The target is a GIY-YIG domain-containing protein from the Bacteroidota/Chlorobiota group.

Target sequence: MFYVYIIFSESLNIYYKGFSTNIETRLIYHNSGKSPYTSKANDWELLYYLSHETKREALIEEKRLKKLNRTSIENLISKFNK

Starting antibody Fv, with heavy and light chains each numbered sequentially: VH: QVQLQESGPGLVKPSETLSLTCTVSGFSVTRHSVHWVRQAPGKGLEWLGVIYGGGVTFYNTPFTSRLTISVDTSKNQFSLKLSSVTAADTAVYYCARLPNGSPGHWGQGTLVTVSS VL: EIVLTQSPDFQSVTPKEKVTITCRASQSIGIYLHWYQQKPDQSPKLLIKHASELESGIPSRFSGSGSGTDFTLTINSLEAEDAATYYCQQSLIAPYTFGQGTKLEIK

Folding the sequences together gives this model.
């Protein structure tokens, strides 16, 4: 399974969108300070994810999420939790 | 210094809506999250949900259809509403800052009893 | 959802003894495990954050260890005031979850 996800840092007030085959391991990596974009915080939390059967589908969705503005991201997270 | 204080009616009738307020100071309500946690008498802690500084909410799965968490930035107040309550919703309710980049701070809690 | 299982549920202890409480996560949570103390009619009080970081103002007899799925809270020389219920909590993945609690009583 291939996952597209959104994580949030309260300290930075930033959403980050990514792709992984293992979300738990990826989230620990983001919180480890080793990633170029996420290294400035250790308080990343998973707020959204969606599974895809193919890598191609996941990468298309990741590109779509990276183009969304903040309001659209927040709406998506709200619908996901409902 | 960070402070949180819960308030609301101590008694709620079954099927009605439980409504609580958390009044805060010492941190920015537009930049920081507040969590709600409850504890039934003699039982453990149960996480209900969170509101982040941007107004985005995330609810624990059993509560997604009944729970609303909101913020009034002009009053430095967070609100919790839980609809269609039963006796199982009798608990002490806390608002809190939880660790994940923040120091832990809890309100003193408020008991809500659901009874006829 | 990540399930946290504490052991033991209850322990009767003698002052000055070493006490160990464990918390096991249903999947890896790295170091994103926190420990709380709760006395009767009080709010929970944070003791240890991120598995092993002692919170400011907490006595050094408290310590935490572990990572991944297995975590331990240790009280090296128990004092009477340490009689309380102890909870672990994870913060890696929402919804946040708590262990079921471990009650310590003084003999």
């Amino acid at each position: 399974m291939f996952y597209v996800y959104i994580i949030f840092s309260e300290s930075l007030n930033i959403y980050y969108k990514g792709f992984s085959t293992n979300i738990e391991t990826r989230l620990i990596y983001h919180n480890s300070g080793k990633s170029p974009y996420t290294s400035k915080a250790n308080d990343w939390e998973l707020l959204y994810y969606l599974s895809h059967e193919t890598k191609r589908e996941a990468l298309i969705e990741e590109k779509r999420l990276k183009k969304l503005n903040r309001t659209s991201i927040e709406n998506l997270i709200s619908k996901f939790n409902k | 210094q960070v402070q949180l204080q819960e308030s609301g009616p101590g008694l709620v009738k079954p099927s009605e809506t439980l409504s609580l307020t958390c009044t805060v100071s010492g941190f920015s309500v537009t930049r920081h999250s507040v969590h709600w946690v409850r504890q039934a008498p003699g039982k453990g802690l149960e996480w209900l949900g969170v509101i982040y500084g941007g107004g985005v909410t995330f609810y624990n799965t059993p509560f997604t259809s009944r729970l609303t968490i909101s913020v009034d930035t002009s009053k430095n107040q967070f609100s919790l509403k839980l609809s269609s309550v039963t006796a199982a919703d009798t608990a002490v309710y806390y608002c809190a800052r939880l660790p994940n980049g923040s120091p832990g701070h809890w309100g003193q809690g408020t008991l809500v009893t659901v009874s006829s | 959802e990540i399930v946290l299982t504490q052991s033991p549920d209850f322990q009767s202890v003698t002052p000055k003894e070493k006490v160990t409480i464990t918390c096991r996560a249903s999947q890896s949570i790295g170091i994103y495990l926190h420990w709380y103390q709760q006395k009767p009619d009080q709010s929970p009080k944070l003791l240890i954050k991120h598995a092993s970081e002692l919170e400011s103002g907490i006595p050094s007899r408290f310590s935490g260890s572990g990572s991944g799925t297995d975590f331990t809270l240790t009280i090296n020389s128990l004092e009477a005031e340490d009689a309380a219920t102890y909870y672990c909590q994870q913060s890696l993945i929402a919804p946040y979850t708590f262990g079921q609690g471990t009650k310590l009583e003084i003999k």

Nothing here has been tested experimentally; structures and outcomes alike are model predictions.

Is a variant with heavy R31S and heavy N100L expected to keep, gain or lose binding? It is predicted to gain, and it becomes the current lead. In CDR-H3, heavy Asn100 lies against target Asp43 and Glu45, hydrogen bonding to the backbone of the first and the side chain of the second. Leucine gives up those bonds and simply rests on Glu45. In CDR-H1, heavy position 31 only grazes target Glu10 as either residue, while heavy His32 loses its hydrogen bond to that glutamate. These contacts do not explain the gain, and neither edit can be credited alone.

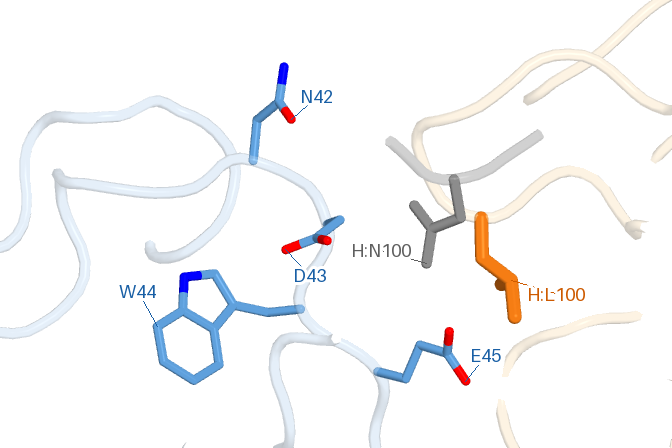
Heavy N100L near target Asp43 and Glu45, with the old side chain gray, the new one orange and target residues blue. In every panel, a dashed line is a polar contact in that particular model; the text follows the consensus of the predictions, so the two can differ.

Would light S91R bind the target better or worse than the current lead? Far better, by prediction, and the edit is carried forward. Light Ser91, in CDR-L3, has no lasting contact with the target, whereas arginine forms a salt bridge with target Glu45. The long, positive side chain probably supplies a charge partner where serine cannot reach. The gain comes even though the backbone of heavy Tyr59 loses its hydrogen bond to target Asn81.

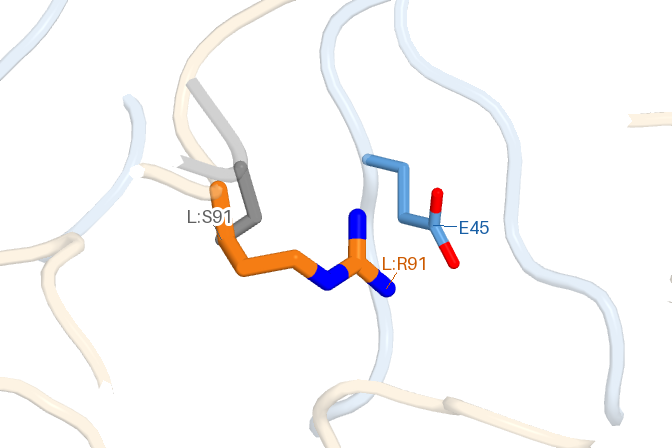
Light S91R beside target Glu45.

Is heavy V56Y together with light Y96R an upgrade? No, it is a large predicted downgrade, and the current lead stands. In CDR-H2, tyrosine at heavy position 56 touches target Glu74 and Ile77, as valine does. In CDR-L3, light Arg96 replaces the tyrosine's hydrogen bond to target Glu45 with a salt bridge, and light Tyr32 loses its bond to target Asn31. With light Arg91 already on Glu45, another positive charge may fit less well than a neutral ring, though the added bulk at heavy 56 could also be responsible.

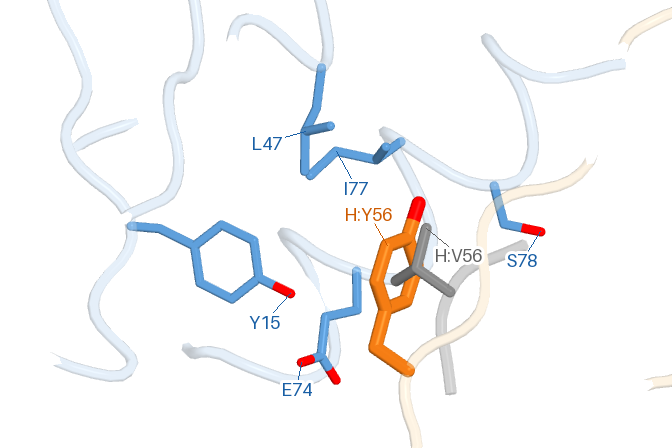
Heavy V56Y near target Glu74 and Ile77.

Which word suits light I93L: beneficial, detrimental or neutral? Neutral, in the model, so isoleucine stays. Light Ile93, in CDR-L3, sits against target Leu46, Leu47 and Tyr49. Leucine keeps Leu46 and Tyr49 but lets go of Leu47. This hydrophobic stretch of strand seems to accept either shape of a similarly sized nonpolar side chain.

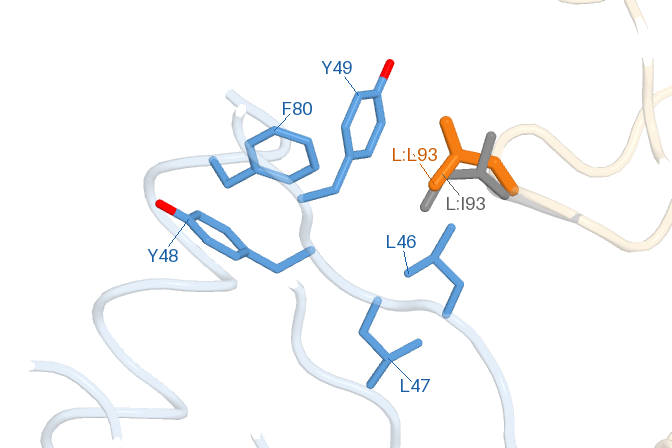
Light I93L alongside target Leu46, Leu47 and Tyr49.

If light L92F were adopted, would it be worth keeping? Yes, predicted binding improves, and it joins the current lead. Light Leu92, in CDR-L3, contacts target Glu24 and Leu46. Phenylalanine retains both and also reaches target Ile23 and Leu27. Its broad ring probably covers more of the nonpolar surface where the target's helix meets its strand.

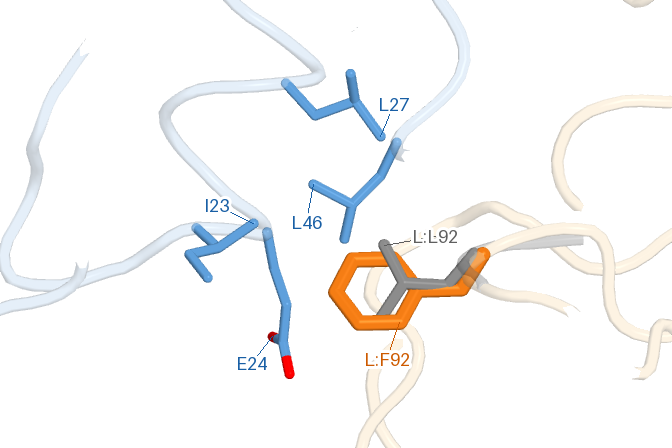
Light L92F among target Ile23, Glu24, Leu27 and Leu46.

Is binding enhanced by heavy L100K with light Y32I? No, it is predicted to be greatly diminished, and neither edit is kept. Light Tyr32, in CDR-L1, leans on target Leu27 and Ile28 and hydrogen bonds to their backbone and to target Asn31. Isoleucine has no hydroxyl and keeps only the Leu27 contact. Heavy Lys100 touches target Asp43 as well as Glu45, without forming a salt bridge. Elsewhere, light Ile93 trades target Leu47 for Phe80, and the backbone of heavy Thr57 loses its bond to target Asn81. Losing the tyrosine is a plausible cause, but the pair does not isolate it.

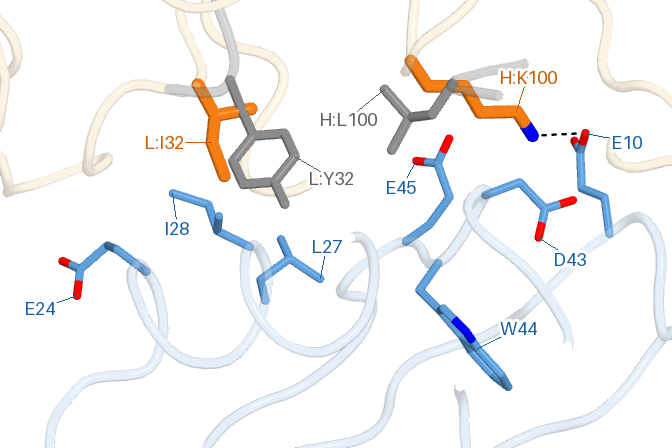
Heavy L100K and light Y32I with target Leu27, Ile28, Asp43 and Glu45.

Should we expect heavy G101K to keep, gain or lose binding? It is predicted to keep it, and the current lead is unchanged. Heavy Gly101, in CDR-H3, only brushes target Asn42 and Asp43. Lysine settles against Asn42 without pairing its charge with Asp43, and heavy Thr57 loses its bond to target Asn81. The new contact apparently brings little net benefit.

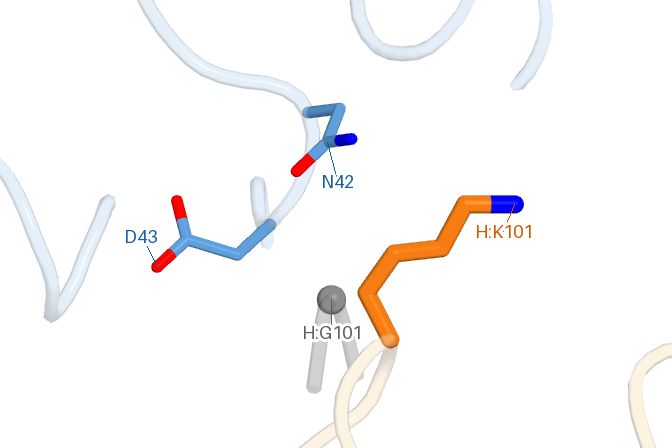
Heavy G101K next to target Asn42 and Asp43.

If you were ordering heavy F58N, should you expect better or worse binding than the current lead? Neither: it is computed to be about the same, and it is not adopted. Heavy Phe58, in CDR-H2, lies across target Leu47, Ile77 and Asn81. Asparagine retains only Asn81 but hydrogen bonds to it, while heavy Tyr52 loses touch with target Phe8. The polar bond may roughly offset the lost hydrophobic contact.

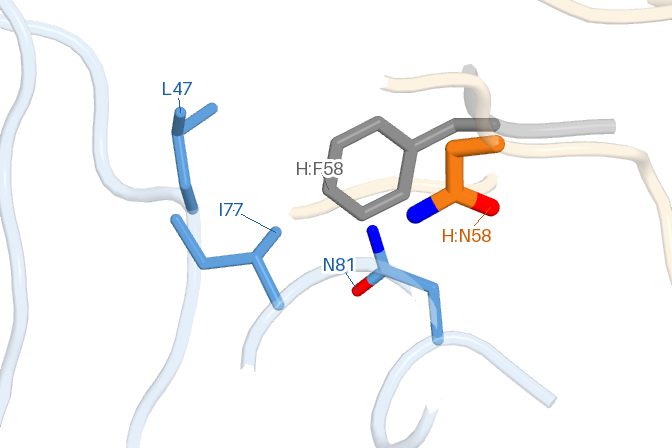
Heavy F58N facing target Leu47, Ile77 and Asn81.

Does light Y32L with light F92L count as an upgrade? No, it is a predicted downgrade, so both rings stay. Leucine at light 32 touches only target Leu27, giving up Ile28 and the tyrosine's hydrogen bonds. Leucine at light 92 holds only target Glu24, losing Ile23, Leu27 and Leu46. Light Ile93 also parts from target Leu47. Since F92L undoes an earlier gain, this round cannot tell us how much Y32L costs, if anything.

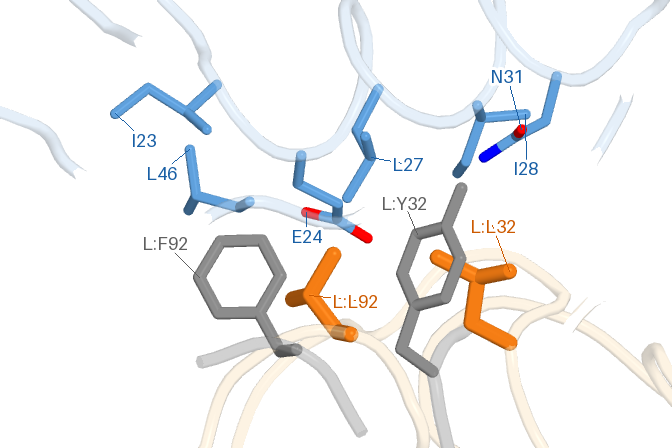
Light F92L and light Y32L near target Ile23, Glu24, Leu27, Ile28, Asn31 and Leu46.

Is heavy G54Q best called beneficial, detrimental or neutral? The prediction is neutral, and glycine remains. Heavy Gly54, in CDR-H2, scarcely meets target Glu74. Glutamine extends to target Phe8 and hydrogen bonds to target Tyr15. Fixing a flexible polar side chain in place and stripping away its water has a cost, which may cancel what these contacts provide.

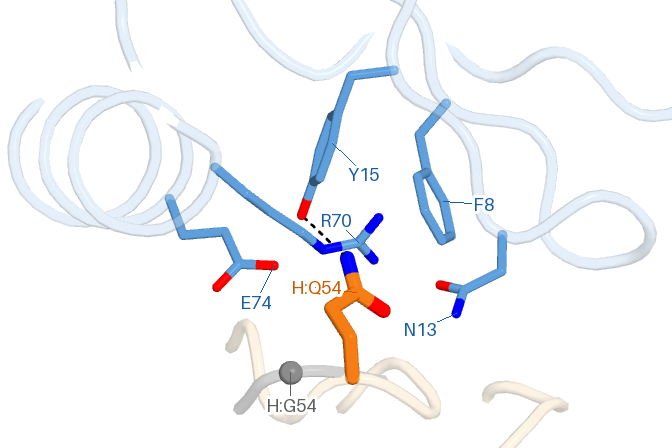
Heavy G54Q with target Phe8, Tyr15 and Glu74.

Would heavy S33Y plus heavy V56G be worth keeping? No, predicted binding declines sharply, and the pair is dropped. Heavy Ser33, in CDR-H1, hydrogen bonds to target Glu10 through both backbone and side chain. Tyrosine keeps the backbone bond and rests on Glu10, but its hydroxyl goes to target Glu45. Glycine at heavy 56 gives up target Glu74 and Ile77 and merely skims Ser78. Heavy Tyr52 no longer lies against target Glu45, and heavy Thr57 loses its bond to target Asn81. Either the displaced serine bond or the missing valine could explain the decline.

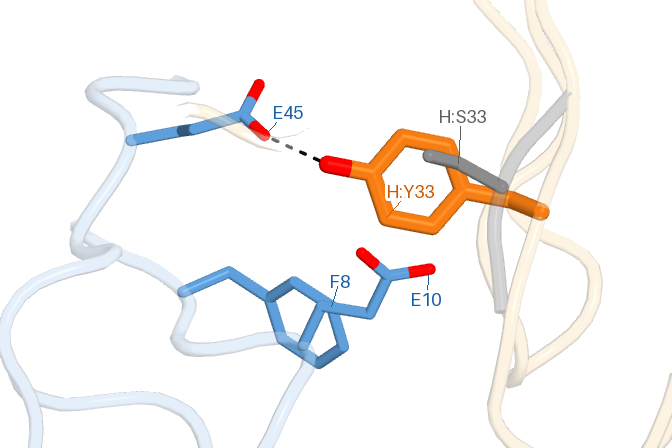
Heavy S33Y near target Phe8, Glu10 and Glu45.

Does light Y96Q enhance binding? No, modelled binding is diminished, and tyrosine stays. Light Tyr96 hydrogen bonds to target Glu45, whereas glutamine finds no stable partner, and light Ile93 loses target Leu47. This single edit shows that the tyrosine matters in the model. Since the variant carrying arginine here also fares poorly despite reaching Glu45, the ring's shape may count along with the bond.

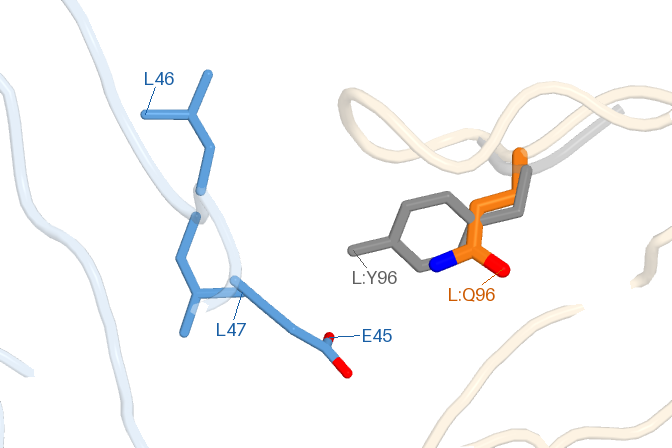
Light Y96Q beside target Glu45, Leu46 and Leu47.

Is heavy H32Y with heavy S33N likely to keep, gain or lose binding? It is expected to lose binding, and the current lead holds. Heavy His32 sits against target Glu10, which tyrosine hardly reaches. Heavy Asn33 keeps the backbone bond to Glu10 but turns its side chain to target Glu45, and heavy Thr57 loses its bond to target Asn81. A looser hold on Glu10 would fit both replacements of heavy Ser33, though neither is made alone.

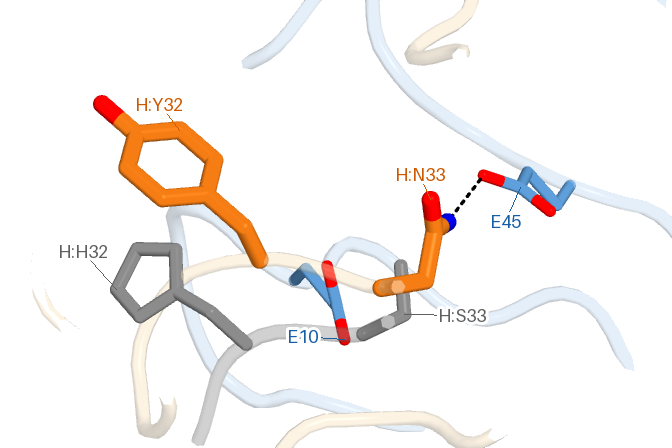
Heavy S33N and heavy H32Y with target Glu10 and Glu45.

Would light F92L combined with light Y96R bind better or worse than the current lead? Far worse, by prediction, so neither is adopted. Light Leu92 keeps target Leu27 and forms a backbone-to-backbone hydrogen bond with target Leu46, but loses the ring's wider coverage. Light Arg96 again makes a salt bridge with target Glu45.

The antibody also shifts on the target. Heavy Thr64 meets target Asn81, light Gln27 meets target Glu24, and light Tyr32 bonds to the backbone of target Asn31. Meanwhile, heavy His32 and Tyr52 stop resting on target Glu10 and Glu45, respectively, and heavy Thr57 loses its bond to Asn81. Both rounds containing Y96R show large losses, which casts suspicion on it without isolating it.

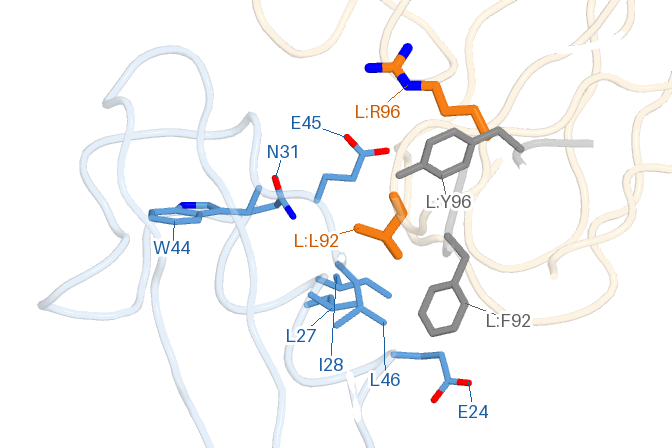
Light F92L and light Y96R near target Glu24, Leu27, Glu45 and Leu46.

Is heavy F58Q an upgrade? No, the model makes it more of a sidegrade, and phenylalanine stays. Glutamine keeps contact with target Ile77 and Asn81 and exchanges the ring's contact with target Leu47 for a hydrogen bond to its backbone. Heavy Tyr52 stops leaning on target Glu45, and heavy Thr57 loses its bond to Asn81. As with asparagine, a polar bond seems able to stand in for some hydrophobic contact.

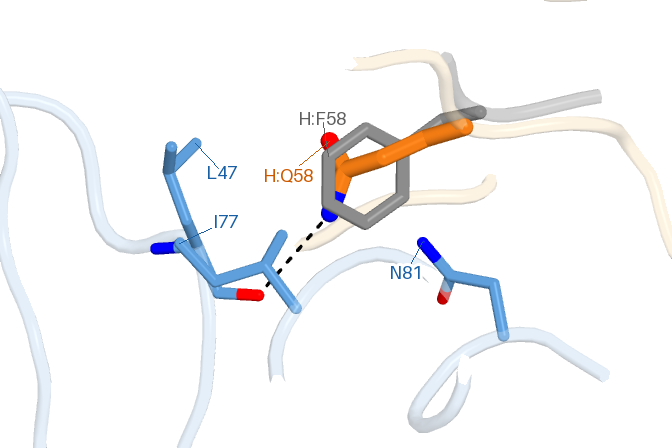
Heavy F58Q alongside target Leu47, Ile77 and Asn81.

The best design overall carries heavy R31S, heavy N100L, light S91R and light L92F. It is predicted to bind far better than the start, with moderate confidence in the modelled interface.

Final design: VH: QVQLQESGPGLVKPSETLSLTCTVSGFSVTSHSVHWVRQAPGKGLEWLGVIYGGGVTFYNTPFTSRLTISVDTSKNQFSLKLSSVTAADTAVYYCARLPLGSPGHWGQGTLVTVSS VL: EIVLTQSPDFQSVTPKEKVTITCRASQSIGIYLHWYQQKPDQSPKLLIKHASELESGIPSRFSGSGSGTDFTLTINSLEAEDAATYYCQQRFIAPYTFGQGTKLEIK

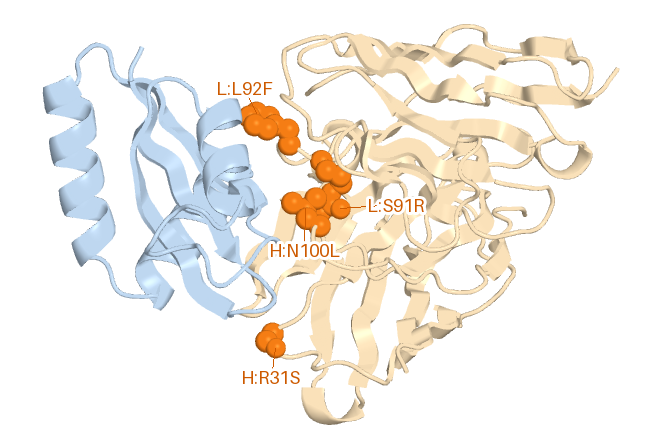
The whole final complex, with the target pale blue, the binder pale orange and side chains that differ from the start as orange spheres.

The predictions favor a binder that serves the target's acidic residues and covers the hydrophobic surface beside them. Target Glu45 is best met by arginine at light 91, with tyrosine hydroxyls from light 96 and heavy 52. Target Glu10 is held by heavy His32, the small hydroxyl-bearing heavy Ser33 and a salt bridge from heavy Arg97, although the roles of heavy Tyr52 and Arg97 rest on contacts alone. Along the target helix from Ile23 to Asn31, the favored design has phenylalanine at light 92 and a hydrogen-bonding tyrosine at light 32. Aliphatic side chains sit at light 93, heavy 56 and heavy 100, while heavy 58 accepts a ring or an amide.

The predictions argue against shrinking light Phe92 or replacing light Tyr96. Less certainly, since the evidence comes from paired edits, they disfavor another arginine at target Glu45, an aliphatic residue at light 32 and a larger side chain at heavy 33. Extra contacts from glutamine at heavy 54 or lysine at heavy 101 bring no predicted gain.